# Designing a nanobody against an ester cyclase

The target is an ester cyclase from Enterobacteriaceae, possibly a single domain of it.

Target sequence: MLGKIKVLISEADKVVAYVVFEGIHNNEMHGYKPTGKKVRISLMMLLTIEGGKIKEKRAHFDYNDIVRQIS

Starting nanobody, numbered sequentially along the chain: QVQLQESGGGLVQAGGSLRLSCAASGYTSSIIYMGWYRQAPGKEREFVAAIILGAVTYYADSVKGRFTISRDNAKNTVYLQMNSLKPEDTAVYYCAADTIFGPSLDYWGQGTQVTVSS

This is the structural model for those sequences.
């Protein structure tokens, strides 16, 4: 369960999912002690499907976007 | 692959506390998500709490304010501190993780029983 799917695109054996996860900054990160701020994480997932199963999964996100939200 | 081992379950009276642990081993450097799920008899598995990037936490409404998820970055171990326990918290608690690499979206432990007596 990776949050809310905003966009789902598929072609051939590839699936791209744009997923948004929202949480609270409650542990030390990037030198900041817990701030209690809301944090929105946008994930871009690329899945390769073979035989109805996920063969490979990759995820990308902007770490600095998270840091800006807690600084 | 990633292996997850839960511990810390048991029997506790209502109003009491328990601390669950989930130790991750194997290919752990790629884990971006760790979380806790629970399943009571006759019910579907439900989300409890998650920690992302070791820092950003999210809770089910039913446990907010009572449960705290945390991570020991040095040990690849995630904890669930459960306070003010209620009989409805009785369930098998499962640790789960998600990685950026590998053949699976989710890794699961075998579960640990938590029983809260009234």
């Amino acid at each position: 369960m990776l949050g809310k799917i905003k966009v789902l695109i598929s072609e051939a054996d590839k699936v791209v999912a744009y997923v948004v996860f929202e949480g609270i900054h409650n542990n030390e990160m990037h030198g900041y002690k817990p701030t209690g701020k809301k944090v929105r994480i946008s994930l871009m997932m690329l899945l390769t499907i073979e035989g109805g199963k996920i063969k490979e999964k990759r995820a990308h996100f902007d770490y600095n976007d998270i840091v800006r939200q807690i600084s | 692959q990633v292996q997850l081992q839960e511990s810390g379950g048991g029997l506790v009276q209502a109003g009491g506390s328990l601390r669950l642990s989930c130790a991750a081993s194997g290919y752990t450097s790629s884990i971006i998500y760790m979380g806790w799920y629970r399943q009571a008899p006759g019910k579907e598995r439900e989300f409890v709490a998650a920690i992302i990037l070791g820092a950003v936490t999210y809770y089910a409404d039913s446990v907010k304010g009572r449960f705290t998820i945390s991570r020991d970055n040095a040990k690849n171990t995630v904890y669930l501190q459960m306070n003010s326990l209620k009989p409805e918290d009785t369930a098998v608690y499962y640790c789960a993780a998600d990685t950026i690499f590998g053949p699976s979206l989710d890794y699961w432990g075998q579960g640990t029983q938590v029983t809260v007596s009234s």

The structures and binding effects described here are computed predictions; none is measured.

## I52K, A55D, V56A and L105F

Does a nanobody carrying I52K, A55D and V56A in CDR2, plus L105F in CDR3, gain or lose affinity?

Prediction: It loses heavily, so the starting sequence remains the working design.

Originally, binder I52, A55 and V56 cover target residues including F21, M29, V39 and I41. Adding charge and removing bulk plausibly suits this greasy surface poorly, but the mutant cannot be placed reliably, and no substitution can be singled out.

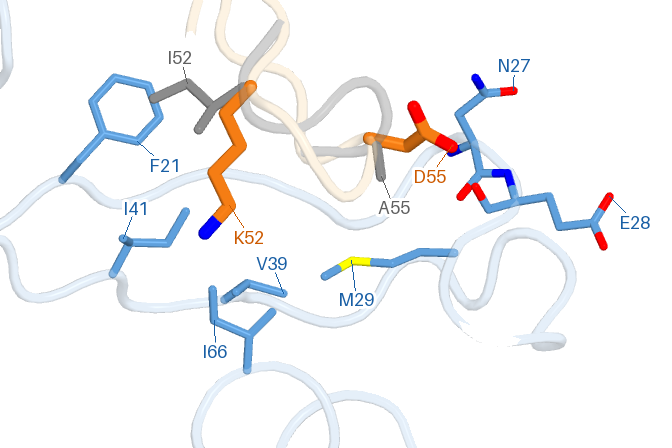
I52K and A55D overlaid on the earlier pose, with old side chains gray, new ones orange, and target residues including F21, N27 and I41 blue. Only one of the repeated predictions is pictured each time, with dashes for its possible hydrogen bonds; a bond that most other predictions lack is treated as absent in the text.

## I52V, D98W, T99G and S104E

True or false: I52V with the CDR3 substitutions D98W, T99G and S104E boosts affinity.

Prediction: False; affinity stays about level, and the mutant is set aside.

Binder V52 keeps target I41 but loses F21, while W98 trades a salt bridge to target K57 for contact with M45. Binder G99 retains the backbone hydrogen bond to K57, and E104 remains peripheral. Gains and losses may cancel.

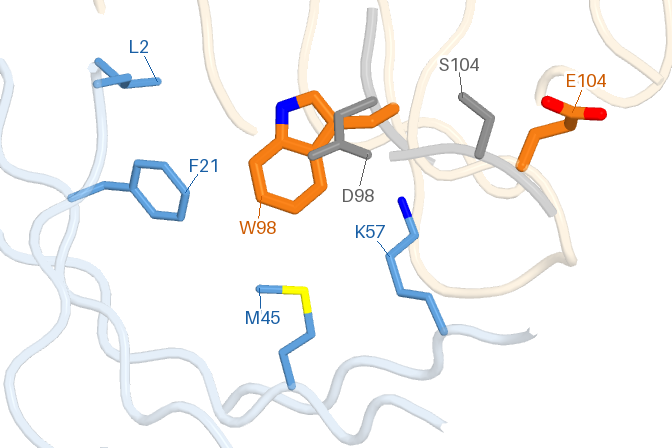
D98W and S104E with target L2, F21, M45 and K57.

## V56L

I need a binder at least as good as the working design. Does V56L clear that bar?

Prediction: Yes, it roughly matches it, without replacing it.

Leucine keeps target V39 and I41 and exchanges G23 for H25, while binder L53 picks up target M29. The site apparently accommodates either aliphatic side chain.

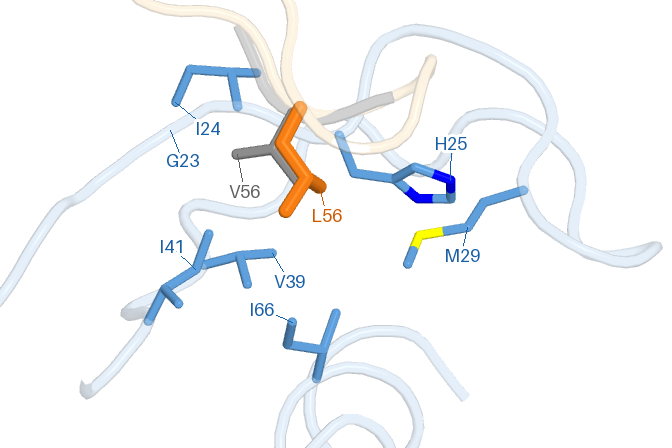
V56L among target G23, H25, V39 and I41.

## F101I

How should the CDR3 mutant F101I rank against the working design?

Prediction: About level, so F101 stays.

Both side chains only graze target K57, which suggests there is little to gain or lose.

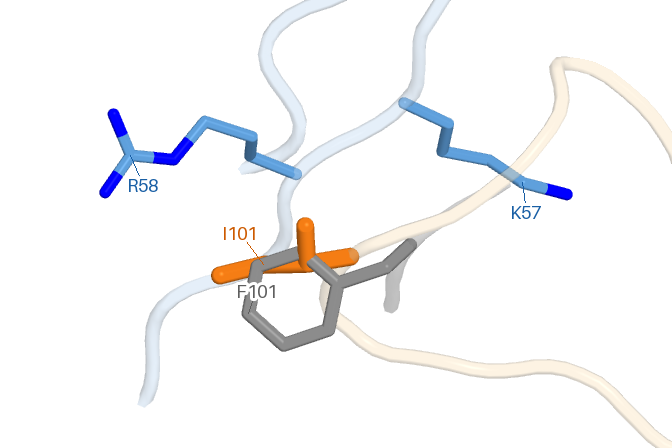
F101I beside target K57 and R58.

## Y33R

Is Y33R, in CDR1, positive, negative or null for affinity?

Prediction: Positive, most likely. R33 joins the working design.

Tyrosine rests against target L2. Arginine instead lies against F21 and hydrogen-bonds to the backbone of M1, probably helped by its flexible stem and polar tip. Binder I100 gains a backbone pairing with target A59 but leaves R58, and binder D98 loses its salt bridge.

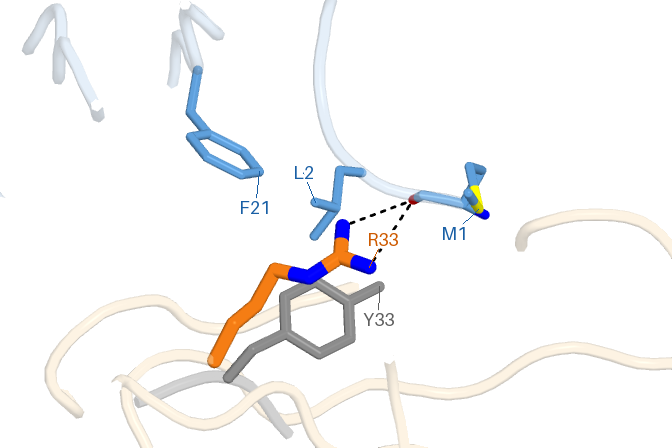
Y33R with target M1, L2 and F21.

## I51N, T57L and P103I

Tell me whether I51N and T57L in CDR2, with P103I in CDR3, raise or lower affinity.

Prediction: They lower it sharply and are dropped.

Binder L57 keeps the backbone pairing with target I24 but replaces threonine's hydrogen bond to N26 with simple contact. Binder positions 51 and 103 hardly engage the target in either form. A polar N51 might disturb the nanobody's own core, though the contacts cannot establish this.

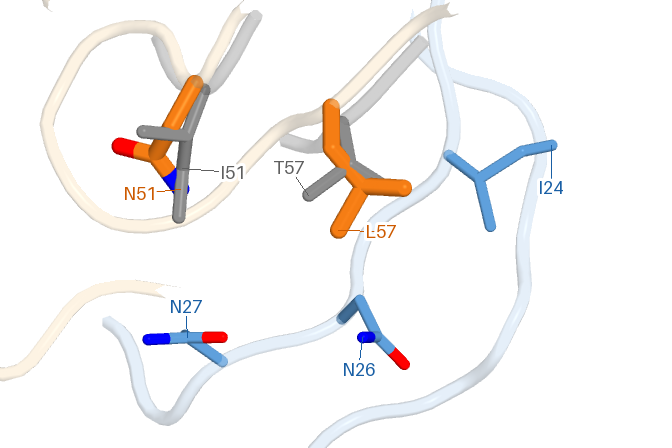
T57L and I51N with target I24, N26 and N27.

## F101Y

True or false: F101Y strengthens binding.

Prediction: False; binding is about the same, and F101 remains.

Tyrosine settles against target R58, which phenylalanine only brushes. Aromatic rings often pair well with arginine, but this contact seems to add little.

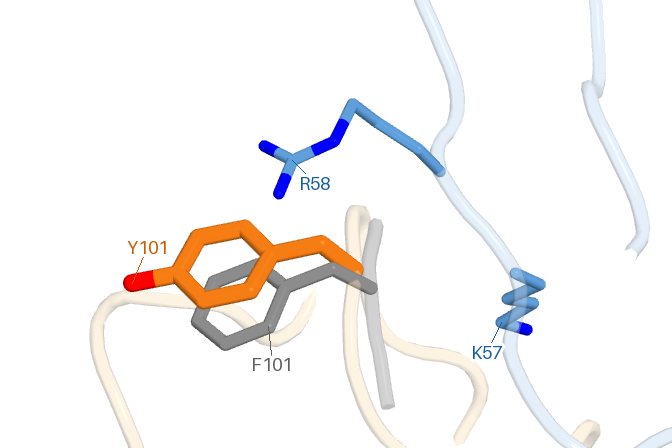
F101Y beside target K57 and R58.

## I100L

Is the CDR3 mutant I100L at least as good as the working design?

Prediction: Yes, and better. L100 is carried forward.

Leucine preserves the backbone pairing and side-chain contact with target A59 and also reaches F61. Branching farther from the backbone probably brings its methyl groups closer to that aromatic ring.

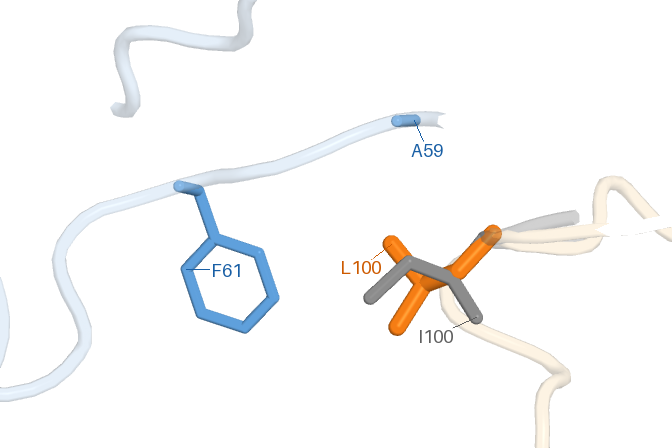
I100L with target A59 and F61.

## G54L, L100F and P103I

Where does a mutant combining G54L, L100F and P103I rank?

Prediction: Below the working design, which stands.

In CDR2, L54 keeps the backbone bond to target N27 and adds H30. Binder F100 holds leucine's partners, and I103 stays marginal. Binder I51 and L53 gain contacts, but I32 loses target F61. The extra bulk may strain the fit; the contacts give no clear cause.

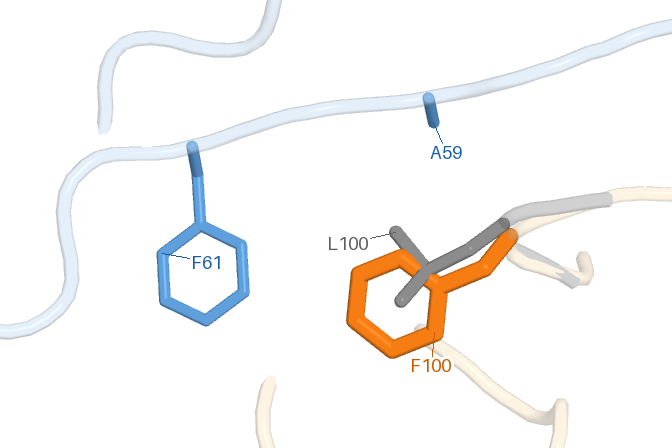
L100F with target A59 and F61.

## V56L, T57Y and Y58N

How would you rate the CDR2 set V56L, T57Y and Y58N: positive, negative or null?

Prediction: Positive, most likely. All three enter the working design.

Binder L56 adds target H25 and M29 to valine's contacts. Y57 keeps the backbone pairing with target I24 and lies along N26 and N27, giving up a hydrogen bond to N26. N58 bonds to the backbone of target E22, which tyrosine only skims. Since V56L alone was neutral, the gain probably needs one or both neighbours.

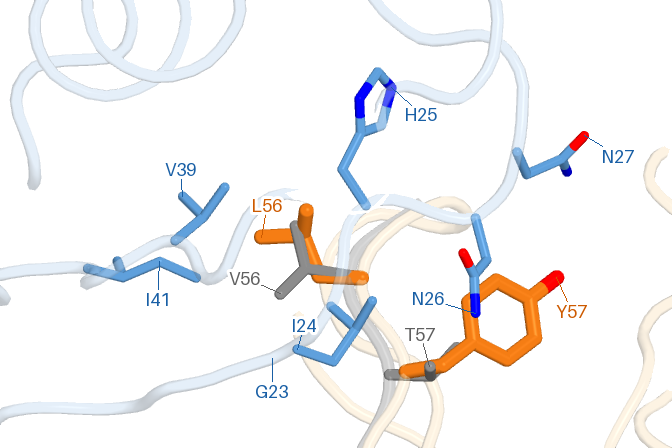
V56L and T57Y with target I24, H25, N26, N27 and I41.

## F101P

Does F101P gain or lose affinity?

Prediction: It loses a great deal and is discarded.

Phenylalanine now leans on target R58 and H60, contacts that proline largely forfeits. Binder T99 also loses its backbone bond to target K57, while I32 and I52 leave target F61 and I41, respectively. Proline's constrained backbone probably distorts CDR3.

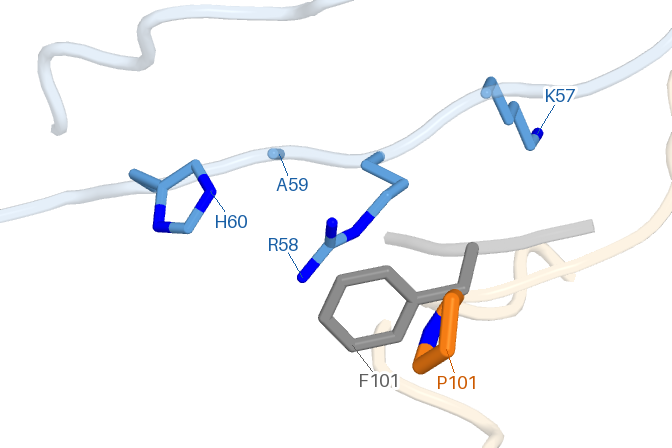
F101P with target K57, R58, A59 and H60.

## S104A

True or false: S104A improves affinity.

Prediction: False; it stays about level, and S104 is retained.

The backbone bond from binder position 104 to target K57 disappears, as does the bond from binder R33 to target M1. Neither appears essential here.

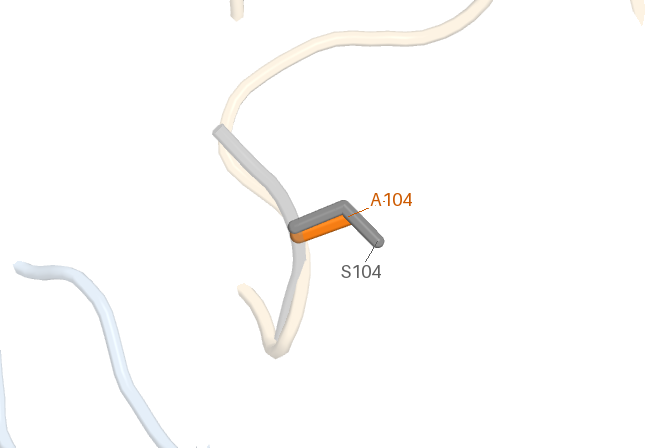
S104A, with no target residue close enough to draw.

## I52L, G54D and S104L

Does a mutant with I52L, G54D and S104L at least match the working design?

Prediction: No, it falls short and is not kept.

Binder L52 adds target F21, and positions 54 and 104 keep their backbone bonds. However, binder L56 loses target M29, and F101 loses target H60. Both mutants replacing G54 fare worse, hinting that glycine's flexibility matters, though neither isolates it.

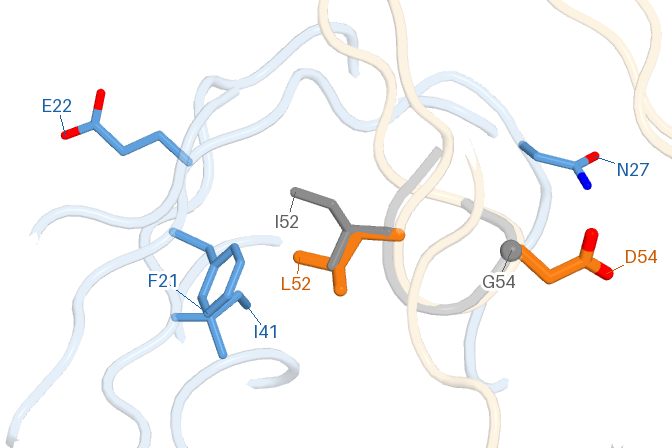
I52L and G54D with target F21, E22, N27 and I41.

## F101I in the updated design

With binder F101 now against target R58 and H60, how should F101I rank?

Prediction: Level with the working design, which is unchanged.

Isoleucine largely gives up those contacts at no evident cost. This supports the inference that proline's problem is loop shape more than the missing aromatic ring.

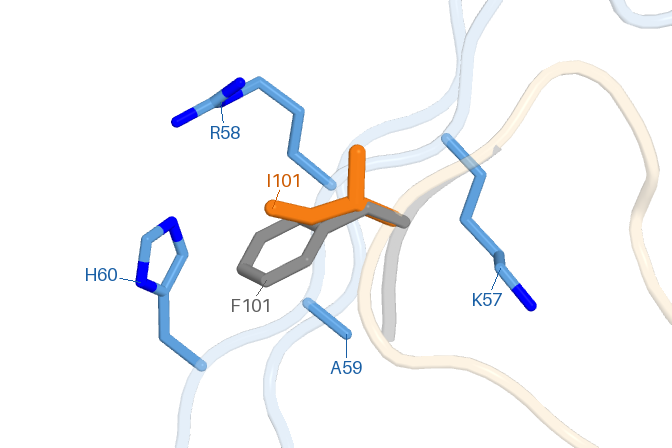
F101I with target K57, R58, A59 and H60.

## I32L, T99S, F101I and G102S

Is I32L in CDR1, together with T99S, F101I and G102S, positive, negative or null?

Prediction: Most likely positive. This becomes the working design.

Binder L32 keeps target F21 and moves from F61 to L43, another hydrophobic partner. S99 and S102 preserve backbone bonds to target K57, and I101 holds target R58 but not H60. Binder D98 regains its salt bridge and R33 nestles against target M1, while binder S104 loses its backbone bond. The loops may seat better, but the credit belongs to the set.

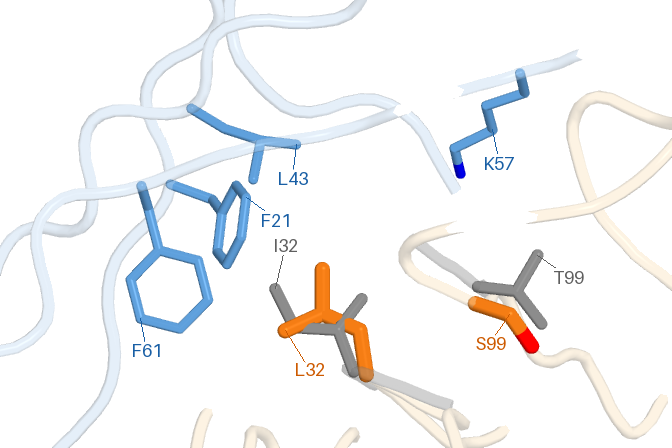
I32L and T99S with target F21, L43, K57 and F61.

## L53F, L56F, I101L and S104D

Tell me whether combining L53F, L56F, I101L and S104D gains or loses affinity.

Prediction: It loses substantially, and the working design stands.

Both phenylalanines reach target I66, and binder D104 gains a backbone bond to target K57. Yet binder L101 disengages, D98 loses its salt bridge, and L100 loses target F61 and its pairing with A59. A bulkier CDR2 might pry CDR3 away, or the CDR3 substitutions might unsettle their own loop.

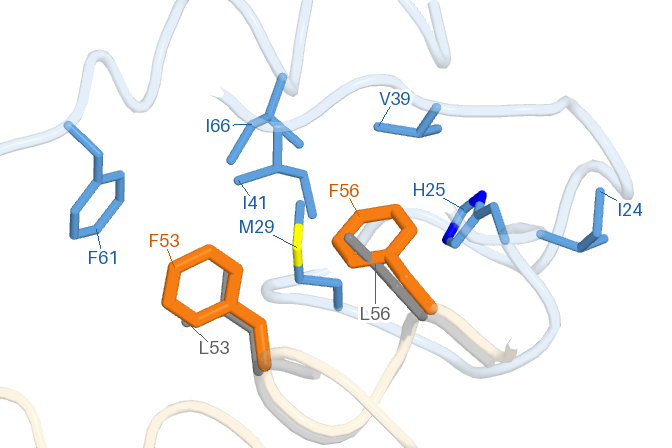
L56F and L53F among target M29, V39, I41, F61 and I66.

## M34I, D98N, L100E and S102I

True or false: M34I in CDR1, with D98N, L100E and S102I, raises affinity.

Prediction: False; it falls steeply, and none is kept.

The nanobody shifts on the target. Its neutral N98 cannot form the salt bridge, E100 and I102 lose their backbone pairings with target A59 and K57, and position 34 loses a faint contact with target M1. Putting a charge where leucine met target F61 is one plausible cause.

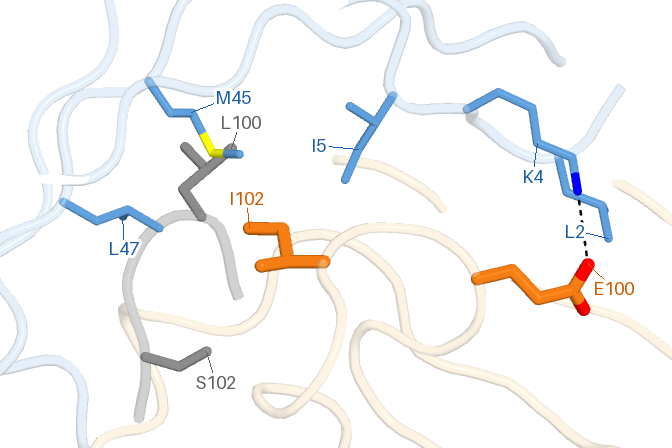
L100E and S102I near target L2, K4 and I5, with the old binder overlaid on the new pose.

## A55R, L56F, Y57I and D106M

I need to equal the working design. Do A55R, L56F, Y57I and D106M together manage it?

Prediction: No, they fall far short and are dropped.

Beforehand, binder residues 55 to 57 fit along target G23 to N27, and D106 in CDR3 bonds to the backbone of target M1. Arginine and phenylalanine might crowd CDR2, but without a trustworthy placement of the mutant this is conjecture.

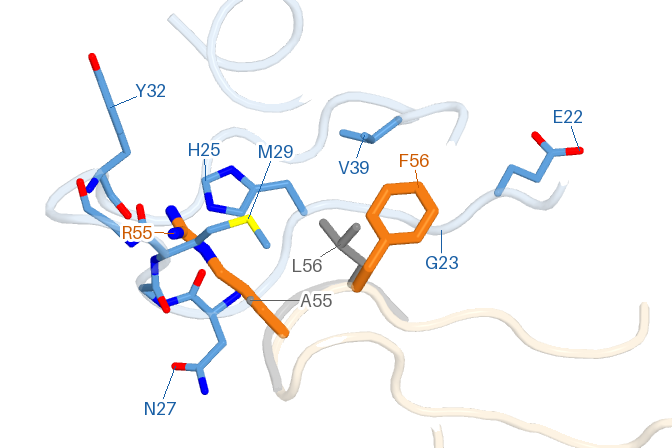
L56F and A55R overlaid on the earlier pose, near target H25, N27, M29 and V39.

## L105F

How should L105F alone rank against the working design?

Prediction: Far below it, so L105 stays.

Leucine nests among target L2, M45 and I54 while its backbone bonds to K57. Phenylalanine makes no lasting contact, and binder R33 and framework Y37 lose target M1. The rigid ring is probably the wrong shape for this hollow, which may also contribute to the first mutant's loss.

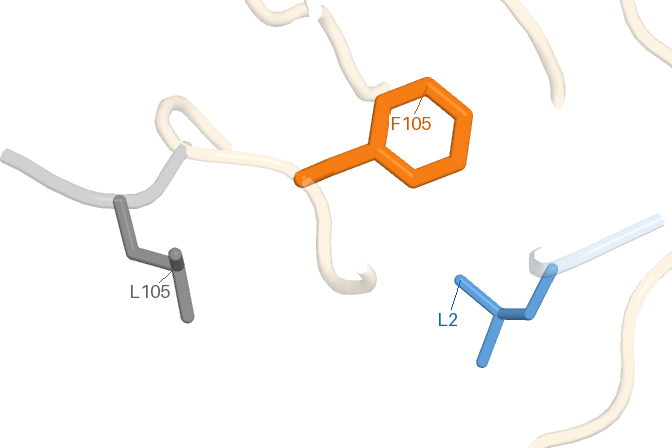
L105F near target L2, with the old binder overlaid on the new pose.

## What the predictions favor

The best design carries I32L, Y33R, V56L, T57Y, Y58N, T99S, I100L, F101I and G102S, and is predicted to bind far better than the start.

Final sequence: QVQLQESGGGLVQAGGSLRLSCAASGYTSSILRMGWYRQAPGKEREFVAAIILGALYNYADSVKGRFTISRDNAKNTVYLQMNSLKPEDTAVYYCAADSLISPSLDYWGQGTQVTVSS

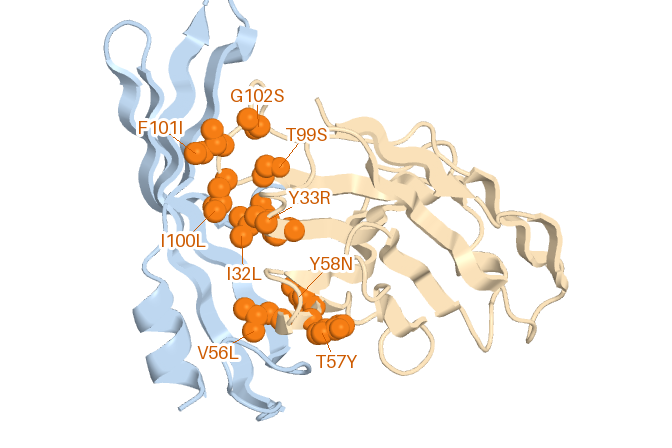
The final complex, with the target pale blue, the binder pale orange and changed side chains as orange spheres.

The predictions favor backbone pairing supported by medium-sized aliphatic side chains. In CDR2, that means A55 and Y57 running along target I24 to N27, polar N58 beside target E22, and I52, L53 and L56 covering the hydrophobic surface around target F21, M29 and I41.

In CDR3, they favor backbone bonds to target K57 and A59, leucine at 100 against target F61, and leucine at 105 among target L2, M45 and I54. In CDR1, they prefer arginine at 33 near target M1, alongside an aliphatic residue at 32. Binder positions 101 and 104 tolerate some variety, and the D98 salt bridge appears dispensable.

They argue most directly against proline at 101 and phenylalanine at 105. On the weaker evidence of combined substitutions, they also discourage replacing G54, adding charge at 52, 55 or 100, and placing phenylalanine at 53, 56 or 100.